The target is a nucleotide-binding universal stress protein of the UspA family, from Pseudomonadota.

Target sequence: MHTVLVPFDGSASAKRAIQYLIDFSKDFTQLKVHVLNVQTEPVIYGEYVTPDLLDQLHAGALQHAAEVNAEAAAMLGAANIAHETHVATGIVAAEIGRAVTDYGCSAVVMGTRGMGSLKNLVLGSVATQVVHEVAVPVTLVK

Starting minibinder: DEDDYRMVIHVHNGKIFAVEYDDDIYKLWKQLEDGDWELKFESDSYKEAIKFMAEDFGFPLFLKLQ

This is the structural model for those sequences.
């Protein structure tokens, strides 16, 4: 069994990462997928930031994260791939690194934005940070 | 070219490989120190390309191949 962390924000690239695992799951041993949505702390500029407002923003972010994760869960469930969903708040690469340790993941699989050709391959800033943050292999799906 | 992926990049310990799907063939590329890419293997099977990467270059697979 291989335990894989998939950062998921609902983007087309994140969905391609899920689809990659689905497409090749039959060629591998049993997978367990941990889907992680990372919410950043809101940056609110203004004179009136109250505890009640912060609580409302936090609850909304958690609900949105759950809705986003439900899409990945539906894709994985339809393919009969074992999975769990998670929400974290913080810096994306740091929370990915923590989740790899906490869930015992052997790899990270994540989507990356469009790359033109192999010659012009440029890793995005998050992908670069993740590669430096974790000790496990990182697979980037384009 | 919209929702379908055509390239998968594997990174670990400074080793960077790309598996490119083009014209019904999977091409395994290894990134060189100068940033250029060298074609190492071709197959009509993704599994065979990944097996080659793991066995010939010692790249640890996150998924076990039989």
């Amino acid at each position: 069994m291989h335990t894989v962390l998939v950062p998921f924000d609902g983007s087309a690239s994140a969905k391609r990462a899920i689809q990659y695992l689905i497409d090749f799951s039959k060629d591998f041993t049993q997978l367990k997928v941990h889907v992680l949505n990372v919410q950043t702390e809101p940056v609110i500029y203004g004179e009136y930031v109250t505890p009640d407002l912060l609580d409302q923003l936090h609850a909304g972010a958690l609900q949105h994260a759950a809705e986003v994760n439900a899409e990945a869960a539906a894709m994985l469930g339809a393919a009969n791939i074992a999975h769990e969903t998670h929400v974290a708040t913080g810096i994306v690469a740091a929370e990915i690194g923590r989740a790899v340790t906490d869930y015992g993941c052997s790899a990270v699989v994540m989507g990356t934005r469009g790359m033109g050709s192999l010659k012009n391959l440029v890793l995005g800033s998050v992908a670069t940070q993740v590669v430096h943050e974790v000790a496990v292999p990182v697979t980037l799906v384009k | 070219d919209e929702d379908d992926y055509r390239m998968v990049i594997h990174v670990h310990n400074g080793k960077i490989f790309a598996v490119e799907y083009d014209d019904d063939i999977y091409k395994l590329w290894k990134q060189l120190e100068d940033g250029d890419w060298e074609l190492k293997f071709e197959s009509d099977s993704y599994k065979e390309a990944i097996k080659f990467m793991a066995e010939d270059f010692g790249f640890p697979l996150f998924l076990k191949l039989q």

All structures and effects on binding described here are computed predictions, not experimental measurements.

The first variant, E2R/D4E, scores about level with the starting design, which remains the parent. Both edits sit in the binder's N-terminal loop. E2 makes a backbone hydrogen bond to target R16, and D4 grazes target R16 and K142, while neither replacement holds a steady contact. Those original contacts apparently contribute little.

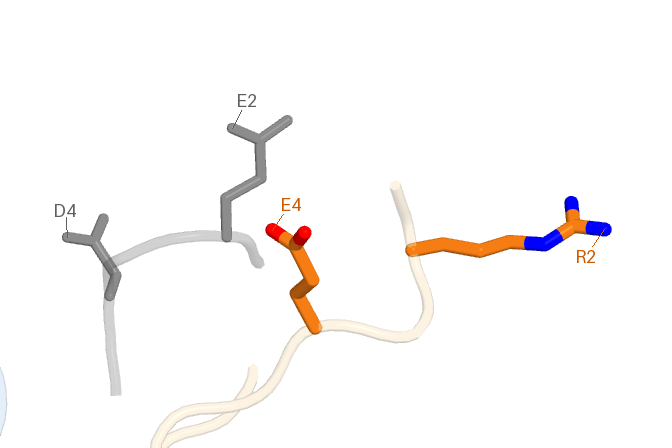
E2R/D4E with the old binder laid onto the new pose, old side chains gray and new ones orange; target residues, blue in other close-ups, are too distant to be drawn. Only one of the repeated predictions is pictured each time, with dashes for its possible hydrogen bonds; the discussion ignores those that don't recur across predictions.

Y46F/K64R scores below the parent. In the binder's helix, F46 still lies against target Y20 and F24, but lacks the hydroxyl that hydrogen-bonds to Y20. In the C-terminal loop, R64 gives up the lysine's backbone hydrogen bond to target H2 and its packing against H2 and T29. Either loss could matter, and new packing elsewhere, including binder I50 against target F28, does not seem to compensate.

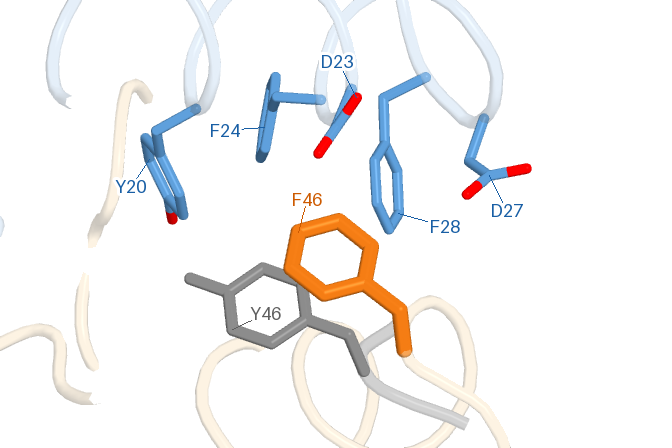
Y46F beside target Y20, D23, F24, D27 and F28.

E2F/K64N scores above the parent, and both edits are carried forward. F2 trades the backbone hydrogen bond to target R16 for packing against Y20, D23 and F24 on a target helix. Binder D4 now bonds to R16, and binder Y5 gains hydrogen bonds to the backbone of target Q19 and Y20. N64, by contrast, only brushes target H2. The phenylalanine is a plausible contributor, since a ring suits this aromatic patch and removes a negative charge near target D23, but the two edits are not tested separately.

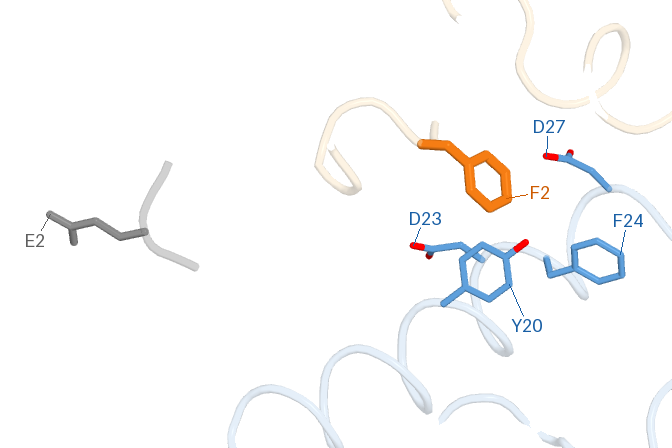
E2F with target Y20, D23, F24 and D27, the old binder laid onto the new pose.

With L61T/F62I, the score stays about where the new parent's is. In the binder's C-terminal loop, L61 only skims target H2, so threonine has little to lose. F62 reaches a hydrophobic group of target residues, V4, L21, F24, A107 and V109. The smaller I62 keeps only F24 of these, but adds packing and a backbone hydrogen bond with target H2, which may offset the loss.

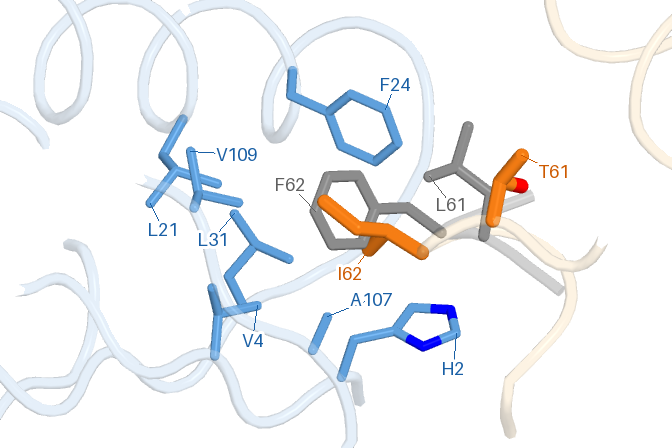
L61T/F62I among target H2, V4, L21, F24, L31, A107 and V109.

F62I/Q66D also scores on a par with the parent. This time I62 touches target F24 and A107 and again bonds to H2 through its backbone, while binder F59 picks up target P137. The terminal D66 hardly meets target D27. Taken together, the two F62I variants suggest that a sizeable aliphatic side chain can stand in for the ring.

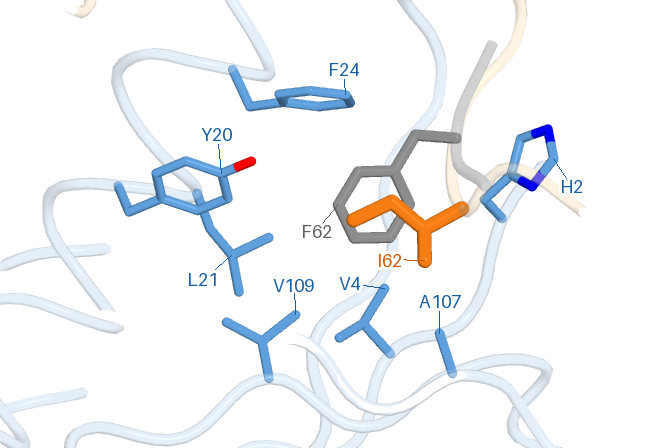
F62I with target H2, V4, Y20, L21, F24, A107 and V109.

F2T/I9T comes in below the parent. T2 loses the ring's packing against the target helix and merely grazes D23 there. In the binder's first strand, T9 keeps the backbone pairing with target L140 but loses the side-chain contacts with M115, L121 and L140. Both edits put a small polar residue where a larger hydrophobic one covers the target, so lost packing at either site could explain the drop.

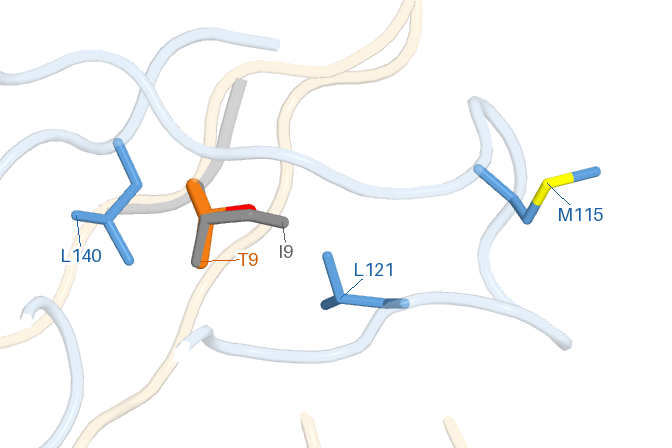
I9T beside target M115, L121 and L140.

W37Y/Q66E leaves the score essentially unchanged. W37, in the binder's fourth strand, rests against L118 and L121 of a target loop and hydrogen-bonds to the L118 backbone. Tyrosine retains the packing without the bond, which suggests the bond is dispensable. Binder position 66 has no steady contact as either glutamine or glutamate.

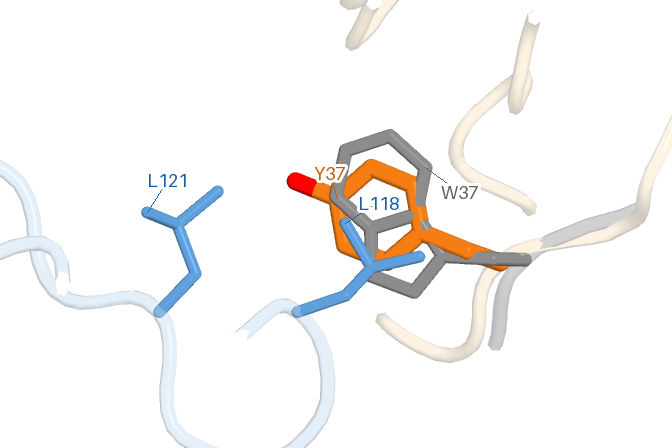
W37Y next to target L118 and L121.

F2E/Y46D scores far below the parent. Neither new residue holds on to the target: E2 loses the contacts with target Y20, D23 and F24, and D46 loses both packing and the hydrogen bond with Y20. The pose shifts, and binder D4 and Y5 let go of target R16. Two carboxylates are probably a poor match for an aromatic surface bordered by target D23 and D27.

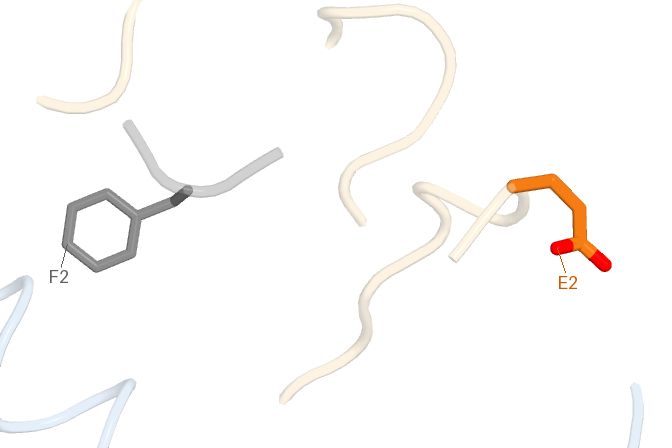
F2E with the old binder laid onto the new pose and no target residue near enough to draw.

W29D/P60V likewise lands far below the parent. In the parent, W29 of the third strand leans on target L118, and P60 in the C-terminal loop sits against target P137. The variant cannot be placed reliably on the target, so its contacts are unknown. A charge beside the leucine, or a looser loop without proline, might be responsible.

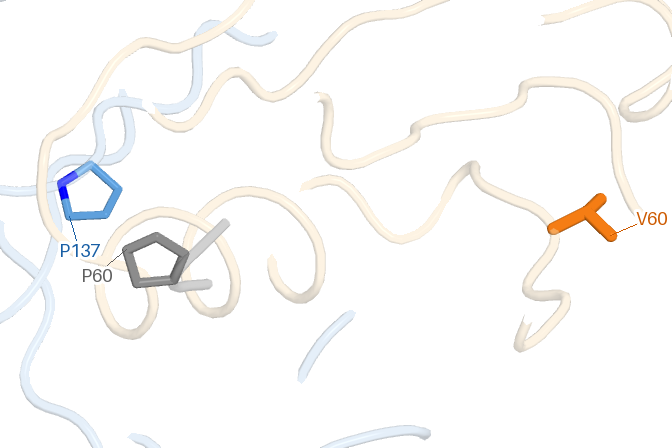
P60V near target P137, with the variant laid onto the parent's pose.

For Y46R/F62V, the score falls far below the parent's. R46 forms a salt bridge with target D27 in place of the tyrosine's contacts with Y20. V62 leaves the hydrophobic group around target L21 and only skims Y20. The pose shifts, and binder F2 comes off the target helix. The salt bridge seems unable to make up for so much lost packing, though the blame cannot be divided between the edits.

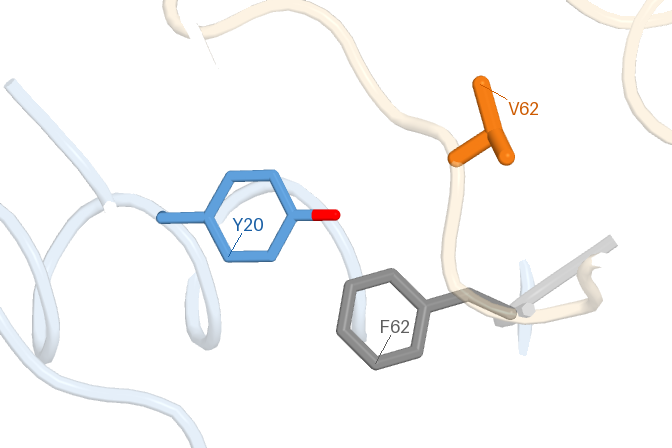
F62V and target Y20, the old binder laid onto the new pose.

D1H/Q66H, which changes both ends of the binder, scores about the same as the parent. H1 brushes target D23 just as the aspartate does. H66 and its neighbor L65 both gain contact with target F28, but packing by a presumably mobile tail appears to be worth little.

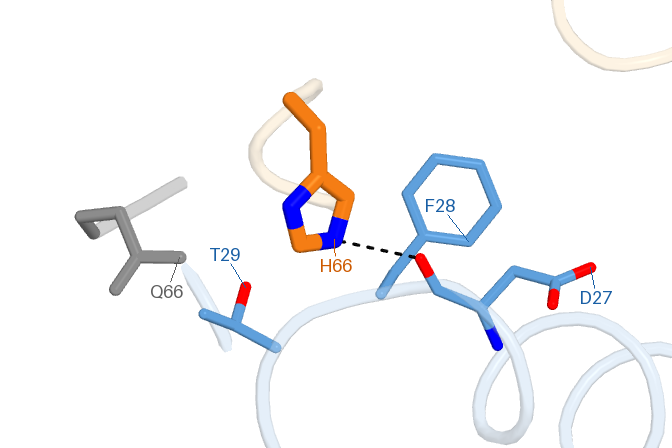
Q66H with target D27, F28 and T29, the old binder laid onto the new pose.

D4M/I9L roughly ties with the parent. M4 loses the backbone hydrogen bond to target R16 and only grazes D23, again suggesting that R16 is a minor partner. L9 reproduces the isoleucine's contacts with target M115, L121 and L140, backbone pairing included. Set beside the threonine variant, this suggests that hydrophobic bulk matters more at position 9 than the exact branching.

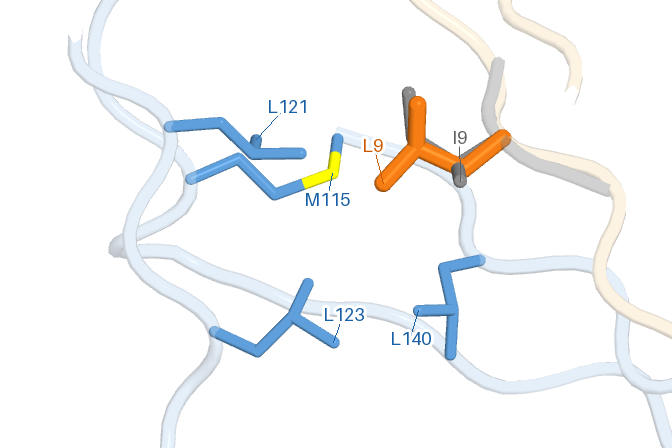
I9L among target M115, L121, L123 and L140.

H10N/I50P scores far below the parent. In the first strand, N10 keeps the hydrogen bond to target T139 but loses the ring's packing against it. P50 loses the isoleucine's contact with target F28, and nearby binder K47 moves from F28 to a salt bridge with target D27. Proline lacks the backbone NH that a helix needs, so distortion of the binder's helix is a reasonable suspect, although H10N may contribute.

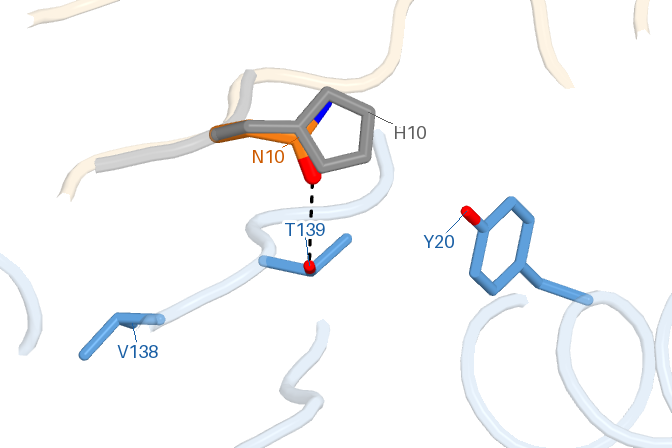
H10N with target Y20, V138 and T139.

D22E/W29Y makes no real difference to the score. Binder position 22, in the second strand, has no steady target contact before or after. Y29 lies against target L118 as the tryptophan does, so a smaller aromatic ring seems sufficient, in contrast to the earlier variant carrying aspartate here.

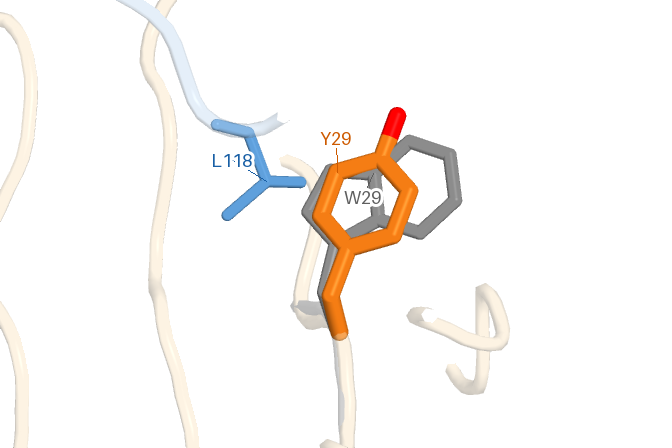
W29Y beside target L118.

A18V/W37Q scores level with the parent too. Q37 keeps contact with target L118 but loses L121 and the hydrogen bond to the L118 backbone. In the second strand, V18 packs against L118 where alanine scarcely reaches it, and binder I9 gains target L123. The added packing may balance the loss, or the tryptophan may simply not be essential.

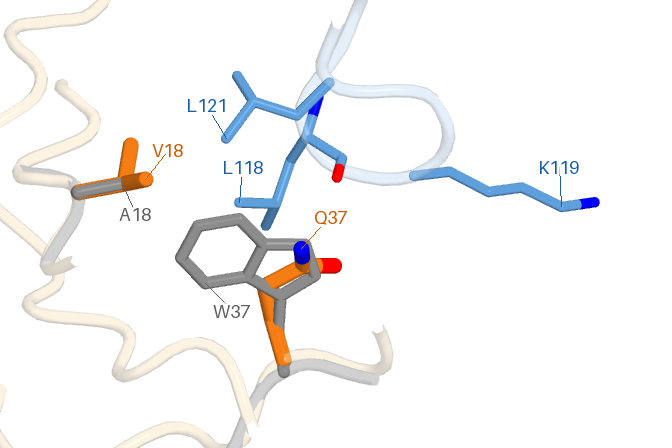
A18V/W37Q with target L118, K119 and L121.

D56K/L63I scores above the parent and replaces it, adding both edits to E2F/K64N. In the C-terminal loop, I63 keeps the leucine's contact with target F28 and also reaches F24. Elsewhere, binder H12 gains a hydrogen bond to the backbone of target A135, and binder F59 meets target P137. Position 56, in the helix, has no steady target contact with either side chain. Fuller coverage of the aromatic patch could explain the gain, but the charge reversal may also help indirectly in this acidic binder.

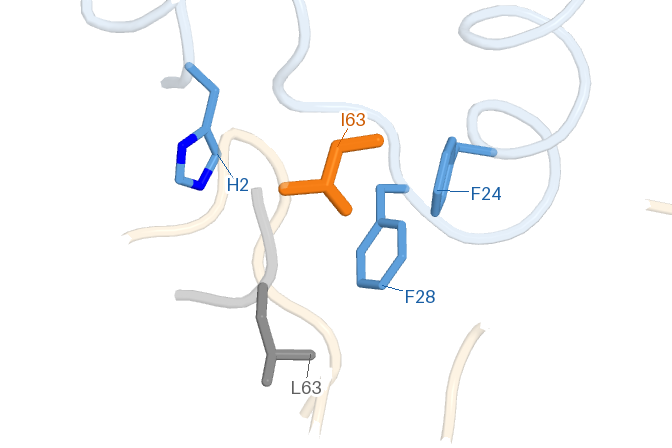
L63I with target H2, F24 and F28, the old binder laid onto the new pose.

H12W/K47H scores about even with this new parent. In the first strand, W12 makes the same contacts as histidine, bonding to the backbone of target A135 and lying against V136 and P137, so the larger ring finds no new partner. In the helix, H47 settles against target F24, which the lysine only skims, without an evident benefit.

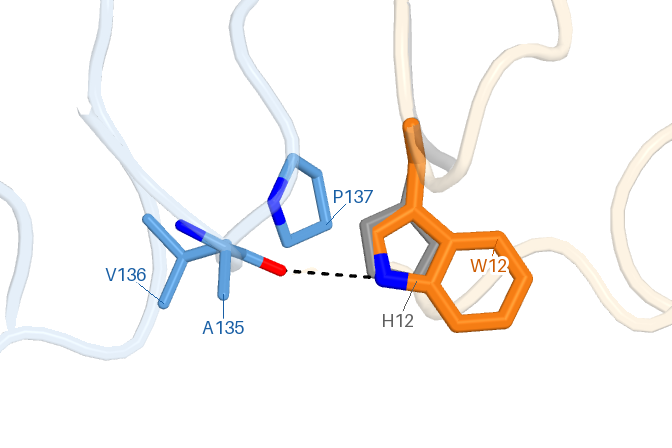
H12W alongside target A135, V136 and P137.

V11I/Y46H drops below the parent. In the first strand, I11 preserves the packing against target V131 and the backbone pairing with V138. H46 still hydrogen-bonds to target Y20 and touches Y20 and F24, so contacts at the edited sites do not explain the result. However, binder F2 loses its hold on target Y20, D23 and F24, suggesting an indirect cost even with the hydrogen bond at position 46 intact.

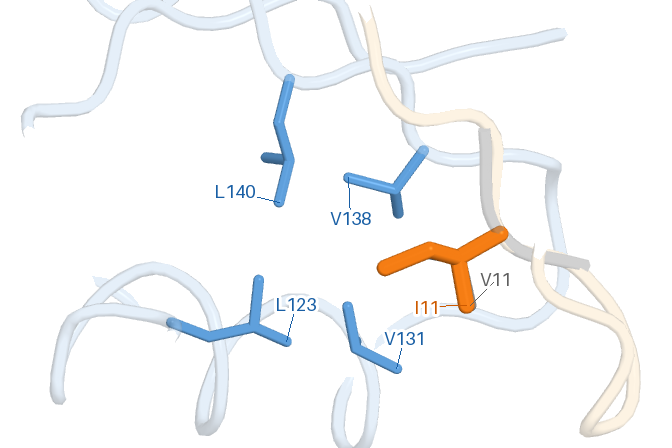
V11I among target L123, V131, V138 and L140.

The best design overall carries E2F/D56K/L63I/K64N. It scores far above the starting design, and its interface is predicted with confidence.

Final sequence: DFDDYRMVIHVHNGKIFAVEYDDDIYKLWKQLEDGDWELKFESDSYKEAIKFMAEKFGFPLFINLQ

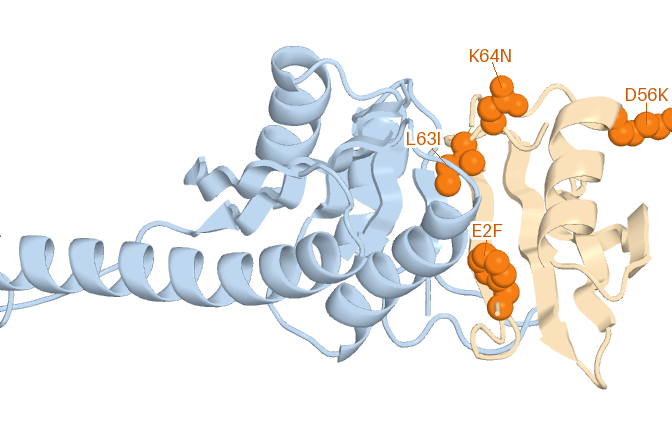
The whole final complex, with the target pale blue, the binder pale orange and the side chains changed from the start shown as orange spheres.

For this target, the predictions favor a paired strand with hydrophobic packing around it. Binder I9 and V11 make backbone hydrogen bonds with target L140 and V138, while binder H10 and H12 add packing and hydrogen bonds along target A135 to T139. Position 9 does best with an aliphatic residue such as isoleucine or leucine. Contacts with the target's L118 loop are more forgiving, accepting tyrosine at binder position 29 or 37, and even Q37 when paired with V18.

The other main feature is the target's aromatic patch of Y20, F24 and F28, where both improved variants add packing. The favored binder has phenylalanine at 2, tyrosine at 46 and isoleucine at 63, supported by the unedited Y5, with phenylalanine or isoleucine at 62. Every variant that replaces Y46 scores lower, though each also carries a second edit. K56 and N64 belong to the best design without a demonstrated role of their own, and binder positions 1, 4, 22 and 66 tolerate the changes tried.

The predictions argue against swapping the packing residues at binder positions 2, 9, 29 and 46 for charged or small polar ones. Proline at helix position 50, asparagine at 10 and valine at 60 or 62 also call for caution, since each appears only in a pair of edits with much weaker predicted binding.